Interviewer: One arginine stands out on the target, dTTP/UTP pyrophosphatase from the Terrabacteria group. It lies on a strand, and several acidic side chains of a nanobody gather around it. Here are the two chains, each numbered sequentially from its first residue rather than by an antibody scheme.
Target: MLILASSSPRRQLLLKKVVEDFSIRVPDYDERSLHLPPESLALEESKMKAYAVFSLHPQDEVLACDTTVVLKGEVLGKPKSEEDAIAMLLRESGQWQTVLSGYTYLRKGKEISRTVATKVLFNPLSEEQIREYVATKKPLDKAGAYGIQDDYPLIASIQGSFDNVMGLPTEALIKHVKPFLRTK
Starting nanobody: QVQLQESGGGSVQAGGSLKLSCAASGRTVDDLAMGWFRQAPGQDREFVATIFIGDITRYADSVKGRFTISRDNAKNTGYLQMNSLKPEDTAVYYCAAADGEADVDPDGYDYWGQGTQVTVSS

Here is the predicted structure of the unmutated complex.
């Protein structure tokens, strides 16, 4: 049985593009415990989540993912407040940023762990537009204070994978993980 | 289809420097993740450095602070600047590229060059 080691509803929906059936386990792991540079953080978080679930389910297949937003070398986490979200979006307005997802697939005798990068260009956004978006509360639980799937015209262009920006690089999983799955 | 051609290898004394080049054709390098790997005789291919789409970089611990990966989109070329070279850096160096997926895992790279020899004498 494939286990998705995630609490993310978006990752659950996206994983259906890769496999028909899977179960969900929320990893017993503090996601804020690692202090790593942007190039390593998502990958190592994905490993920690996967191992947390796999240690309890060593007979199963486990998939985990973690996603970070990087703007000019800085990781943009979840905003601390509405004011923080507004400040974050003002910095992202009109700028290219990089979304890095790390994914880790584990089963007995097999580990695949890789990073997927996607470039995202934000539309120029006025402070009024940003305040309107933040008022919806949608950005408050998301890295970079935005969700590409939100009904707001935030993004001008993507170079890479839309699904990666949503939080699960389904194209990479189909290419590199699906061939090794026991679960169909 | 992407083709990669390394150049800039050679022999150098310990403490010296070399700059490797990786000329790409078929695609622009700004659409690719690029990596450098090396292989010494009798050893497995070892990760050296990667540059992601978006120009975020990662280095093996053994080369961090001494090597710099970069690219020049106008010349469609990736680079590996190697400073403070040591005899243990002696290897064949390979350039690699992938569509958005890169890291330390060589199996994640779709395109490979033929390699260029670097020899560091003590």
């Amino acid at each position: 049985m494939l286990i998705l080691a995630s609490s993310s509803p978006r990752r659950q929906l996206l994983l259906k593009k890769v496999v028909e059936d899977f179960s969900i386990r929320v990893p017993d792991y503090d996601e804020r415990s690692l202090h790593l540079p942007p190039e390593s953080l998502a990958l190592e978080e994905s490993k920690m989540k996967a191992y947390a679930v796999f240690s309890l389910h060593p007979q199963d297949e486990v998939l985990a993912c973690d996603t970070t937003v990087v703007l000019k070398g800085e990781v943009l986490g979840k905003p601390k407040s509405e004011e923080d979200a507004i400040a974050m979006l003002l910095r992202e307005s009109g700028q290219w940023q990089t979304v890095l997802s790390g994914y880790t697939y584990l089963r007995k005798g097999k580990e695949i762990s890789r990073t997927v990068a996607t470039k995202v260009l934000f539309n120029p956004l006025s402070e009024e537009q940003i305040r309107e978006y933040v008022a919806t509360k949608k950005p408050l639980d998301k890295a970079g204070a935005y969700g590409i799937q939100d009904d707001y015209p935030l993004i001008a262009s993507i170079q890479g994978s839309f699904d990666n920006v949503m939080g699960l690089p389904t194209e990479a999983l189909i290419k590199h993980v699906k061939p090794f799955l026991r679960t169909k | 289809q992407v083709q990669l051609q390394e150049s800039g290898g050679g022999s150098v004394q310990a403490g010296g420097s070399l700059k490797l080049s990786c000329a790409a054709s078929g695609r622009t390098v700004d659409d690719l993740a690029m990596g450098w790997f090396r292989q010494a005789p009798g050893q497995d291919r070892e990760f050296v450095a990667t540059i992601f789409i978006g120009d975020i970089t990662r280095y093996a611990d053994s080369v961090k602070g001494r090597f710099t990966i970069s690219r020049d989109n106008a010349k469609n070329t990736g680079y590996l600047q190697m400073n403070s070279l040591k005899p243990e850096d002696t290897a064949v160096y390979y350039c690699a590229a992938a569509d958005g997926e890169a890291d330390v895992d060589p199996d994640g790279y779709d395109y490979w060059g033929q390699g260029t020899q670097v020899t560091v004498s003590s």

Interviewer: Where does that arginine sit in the starting complex?

Designer: It is the target's R114. The binder's E101 and D105, both in CDR3, form salt bridges with it, while D110 pairs with the target's K175. CDR3 also runs along the strand, with backbone hydrogen bonds from G100 to A117 and from A102 to T115. CDR2 covers a greasier patch: F52 lies on T115 and A117, and I56 on V70, T98 and L100. All of this is computed, structures and binding effects alike, and none of it is an experimental finding.

Interviewer: Start with CDR2. Would R58S leave the binder binding the target any differently from the template, which for now is the starting design?

Designer: Yes, far more weakly, by prediction. In the template, R58 rests against the target's E39. With S58 the model finds no arrangement it trusts, so no new contacts can be read. A likely reason is that serine is short and uncharged, leaving nothing positive beside an acidic residue. The template stays as it was.

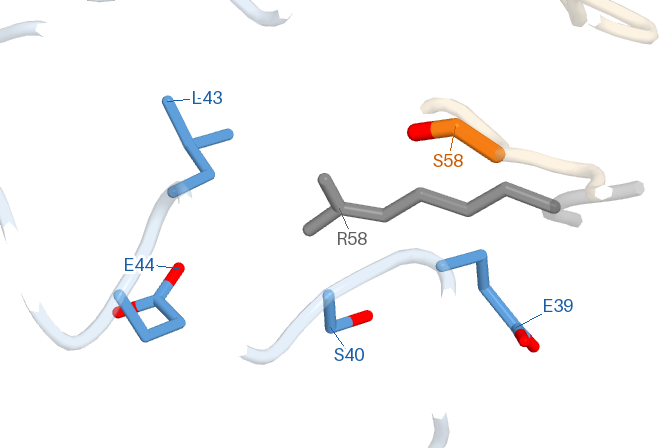
R58S in close-up, with the old side chain in gray, the new one in orange and the target's E39, S40, L43 and E44 in blue. These views use one predicted model apiece and draw its polar contacts as dashes; a bond that most other predictions lack is treated as absent in the text.

Interviewer: Is the effect of G108R, in CDR3, on affinity positive, negative or null?

Designer: Negative, and strongly so, in the model's estimate. G108 makes only slight contact with the target's R114. The R108 variant yields no dependable pose. I infer that a long side chain is hard to fit where glycine has none. The starting design remains the template.

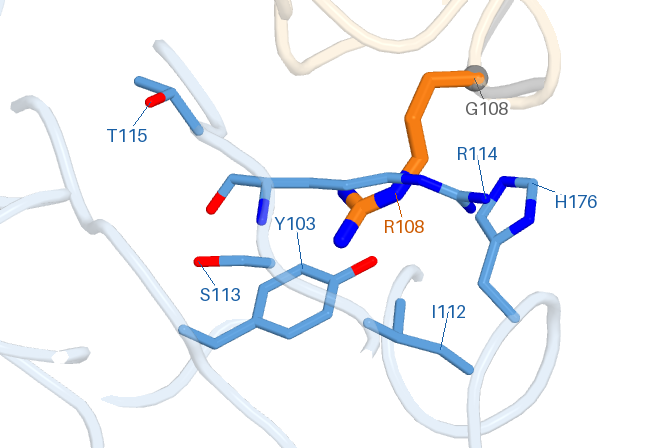
G108R laid onto the earlier design's pose, with the target's Y103, I112, S113, R114, T115 and H176.

Interviewer: Had D103T been chosen, also in CDR3, would the binder have held onto the target more firmly?

Designer: No, much less firmly, according to the prediction. D103 hydrogen-bonds to the target's T115 in the template, and no reliable placement emerges for T103. Threonine can still hydrogen-bond but has no charge, so the lost negative charge near R114 is a plausible cause. The template is unchanged.

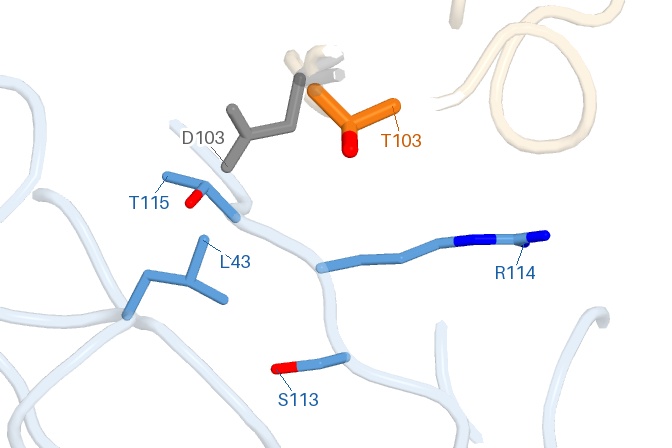
D103T in close-up, with the target's L43, S113, R114 and T115.

Interviewer: Is binding to the target diminished in the I53L variant, back in CDR2?

Designer: No; it is predicted to be enhanced, by a clear but not dramatic step. I53 lies against the target's K119, and L53 does the same. What appears is a salt bridge between the binder's D30, in CDR1, and K119. That added charge pairing may account for the gain, though the swap itself is only one greasy side chain for another of equal size. I53L becomes the template.

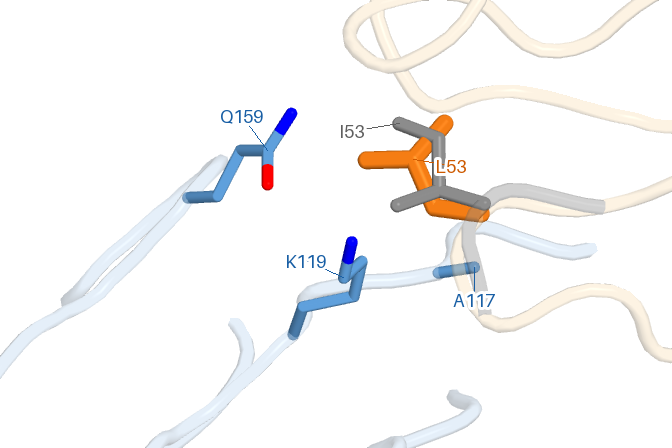
I53L in close-up, with the target's A117, K119 and Q159.

Interviewer: Would G54Y, one position along, leave the binder binding the target any differently from this new template?

Designer: Yes, much more weakly, the model expects. G54 only grazes the target's T98 and K119. With Y54 the predicted complex loses its definition. The probable problem is size: a large aromatic ring replaces no side chain at all. The I53L template stands.

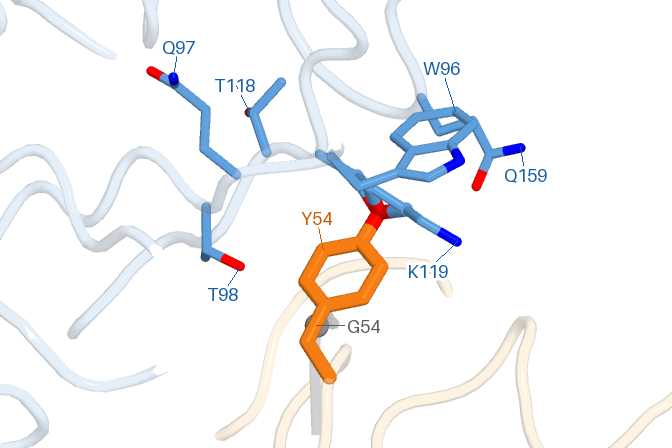
G54Y in close-up, with the target's W96, Q97, T98, T118, K119 and Q159.

Interviewer: Is the effect of L53W on affinity positive, negative or null?

Designer: Negative, by a wide predicted margin. L53 sits on the target's K119, but the model cannot place W53 with any confidence. Tryptophan is greasy too, so its extra bulk is the likelier fault. The template keeps L53.

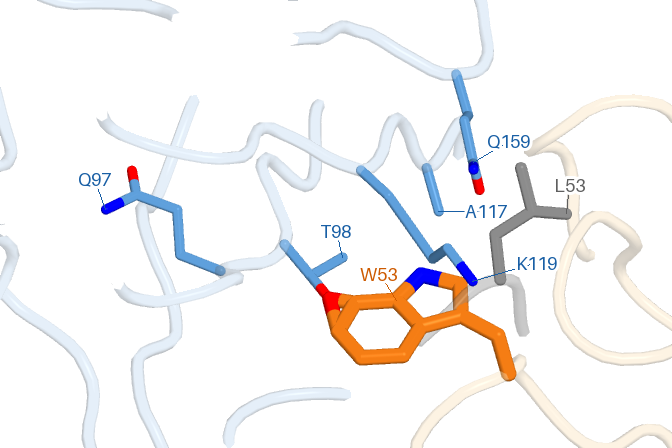
L53W in close-up, with the target's Q97, T98, A117, K119 and Q159.

Interviewer: Had I56F been chosen, would the binder have held onto the target more firmly?

Designer: No, far less firmly, as modelled. I56 packs against the target's E39, V70, T98 and L100. F56 keeps all four and adds P38, yet R58 loses its contact with E39. Perhaps the larger ring crowds its neighbor, so touching more of the target does not pay here. The template does not change.

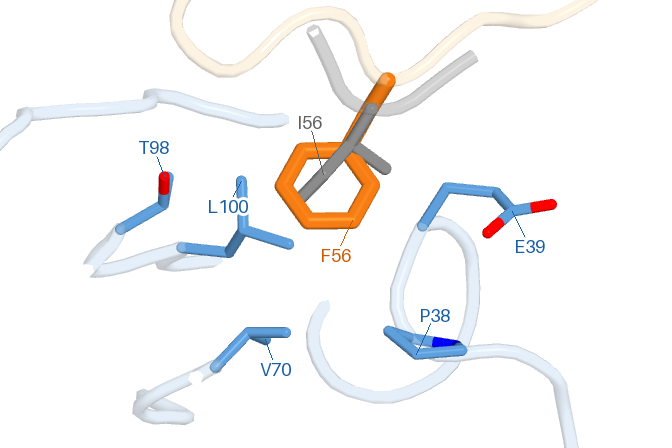
I56F in close-up, with the target's P38, E39, V70, T98 and L100.

Interviewer: Is binding to the target diminished in the G100R variant, at the start of the CDR3 contacts?

Designer: Yes, severely diminished in the prediction. R100 retains the backbone-to-backbone hydrogen bond that G100 makes with the target's A117, and E101 gains a salt bridge with R114. Against that, D30 gives up its salt bridge with K119. The cost may come from fitting a large, charged side chain in place of glycine; one variant cannot separate size from charge. I53L is still the template.

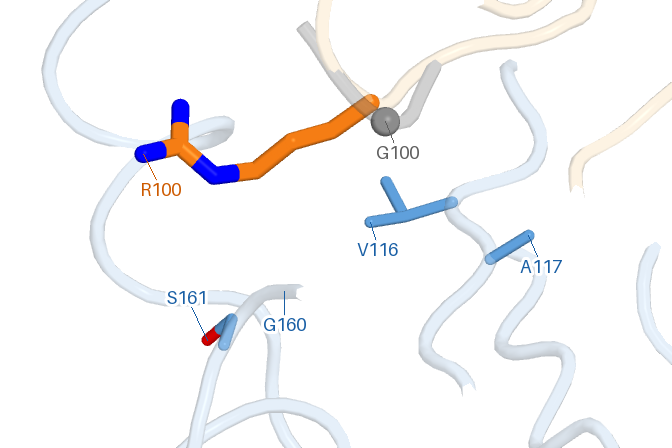
G100R in close-up, with the target's V116, A117, G160 and S161.

Interviewer: Would G108L leave the binder binding the target any differently from the template?

Designer: Yes, far more weakly, on the computed result. G108 lightly touches the target's R114 and H176, and the L108 variant settles into no convincing pose. Leucine is uncharged where the earlier arginine was positive, so bulk is the explanation that fits both. The template holds.

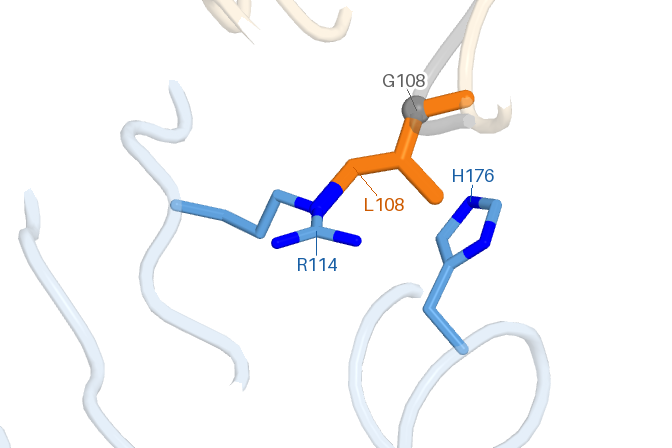
G108L in close-up, with the target's R114 and H176.

Interviewer: Is the effect of R58K on affinity positive, negative or null?

Designer: Positive, and large, the model predicts. The contacts do not show why. In the template, R58 packs on the target's E39 and its side chain hydrogen-bonds to E39's backbone. K58 keeps only the packing, and D103 loses a hydrogen bond to T115's backbone. What lysine does preserve is a positive charge beside an acid. The template is now I53L/R58K.

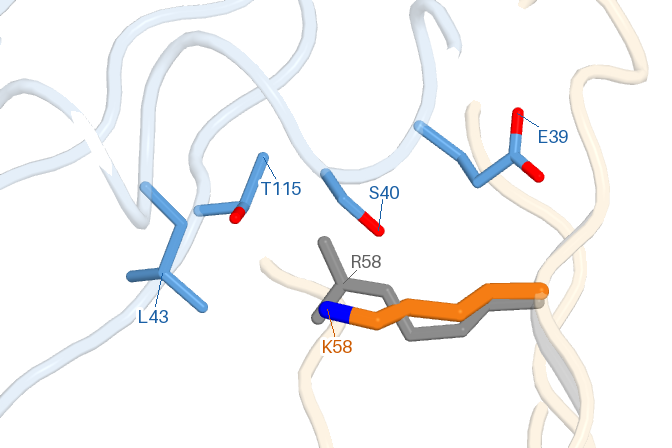
R58K in close-up, with the target's E39, S40, L43 and T115.

Interviewer: Had D30F/F52I/L53D been chosen, three replacements across CDR1 and CDR2, would the binder have held onto the target more firmly?

Designer: No, much less firmly, by the model's reckoning. In the template, D30 forms a salt bridge with the target's K119 and a backbone hydrogen bond to Q159; F52 packs on T115 and A117, and L53 on A117 and K119. The variant has no pose worth reading. Losing D30's charge and trading a greasy leucine for an acid could both hurt, but the three came together and the blame cannot be divided. I53L/R58K carries on.

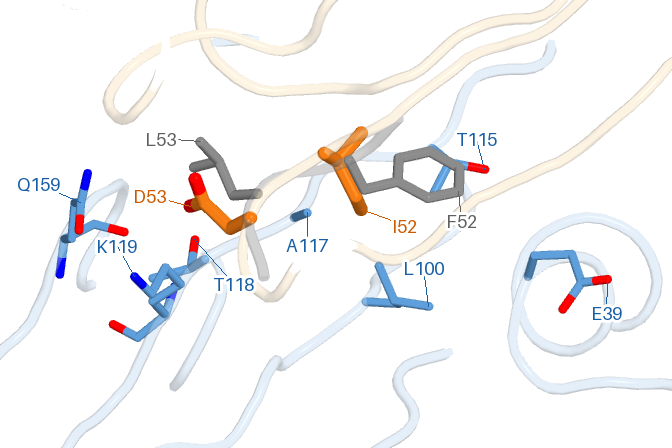
L53D and F52I laid onto the earlier design's pose, with the target's E39, L100, T115, A117, T118, K119 and Q159.

Interviewer: Is binding to the target diminished in the A102G variant, in CDR3?

Designer: No; it is enhanced, by a clear predicted step. A102 and G102 make the same backbone-to-backbone hydrogen bond with the target's T115, so the contacts leave the gain unexplained. The template becomes I53L/R58K/A102G.

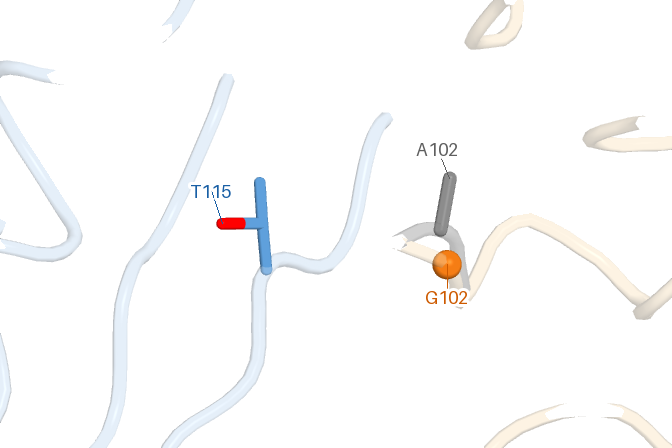
A102G in close-up, with the target's T115.

Interviewer: Would D103N leave the binder binding the target any differently from the template?

Designer: Yes, far more weakly, if the prediction holds. D103 hydrogen-bonds to the target's T115 and packs on it; N103 rests on R114 instead. E101 also loses its packing on H176, and D105 its packing on R114. Asparagine is nearly aspartate's size but neutral, so the missing negative charge is again the natural suspect, as with threonine. The template is kept.

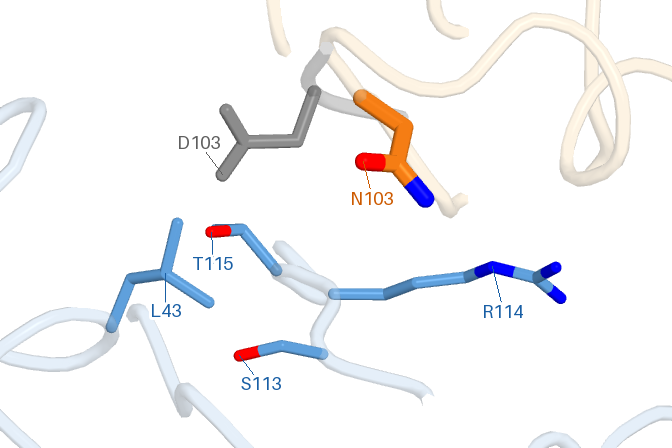
D103N in close-up, with the target's L43, S113, R114 and T115.

Interviewer: Is the effect of A33T/A98S/D107E on affinity positive, negative or null?

Designer: Positive, a clear improvement by prediction. A33 has no steady contact with the target, and T33 just brushes A117. Position 98 touches nothing steadily before or after. D107 lightly meets R114 and H176, while E107 makes a hydrogen bond to R114 through its own backbone. That bond may help, but no variant isolates any of the three. All join the template.

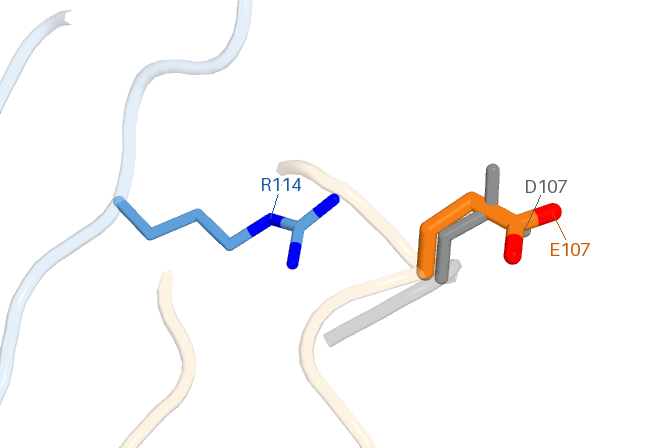
D107E in close-up, with the target's R114.

Interviewer: Had K58F been chosen, would the binder have held onto the target more firmly?

Designer: No, far less firmly, in the model's view. F58 still packs on the target's E39, as K58 does, but D103 loses its packing on T115. Since contact with E39 survives, the lost positive charge is the likelier cause, which also fits the serine result. The template stays put.

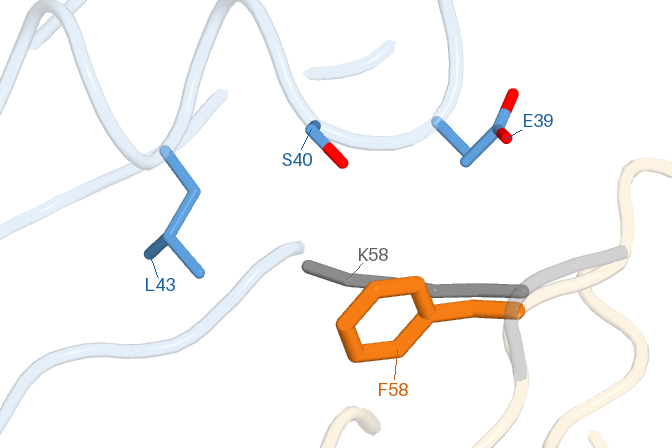
K58F in close-up, with the target's E39, S40 and L43.

Interviewer: With everything tried, which design is best?

Designer: The one carrying I53L/R58K/A102G/A33T/A98S/D107E, predicted to bind far more strongly than the starting design.
Best design: QVQLQESGGGSVQAGGSLKLSCAASGRTVDDLTMGWFRQAPGQDREFVATIFLGDITKYADSVKGRFTISRDNAKNTGYLQMNSLKPEDTAVYYCAASDGEGDVDPEGYDYWGQGTQVTVSS

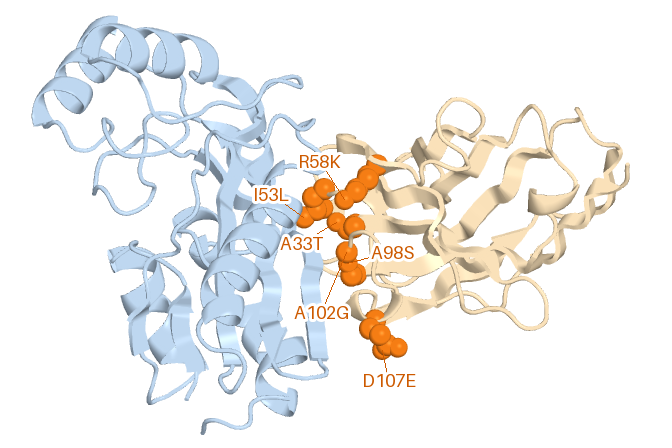
The whole final complex, with the target in pale blue, the binder in pale orange and the side chains that differ from the start as orange spheres.

Interviewer: So what does this target want from a binder?

Designer: The predictions favor acids in CDR3 facing the target's basic residues. E101 and D105 pair with R114, and D110 with K175, though none of those three was varied. D103 was, and both neutral replacements do badly, so an acid belongs there. Position 58, beside E39, calls for a positive side chain, with lysine ahead of arginine and both serine and phenylalanine poor.

Over the greasy patch, the predictions favor medium-sized aliphatic side chains: leucine at 53, isoleucine at 56. The aromatic replacements tried there do poorly. D30 and F52 look useful from their contacts, but they were changed only together with L53, so their separate worth is open.

Avoid bulk at G54, G100 and G108. Glycine also beats alanine at 102, for reasons the contacts do not reveal. The A33T/A98S/D107E group is best kept whole until its members are tested apart.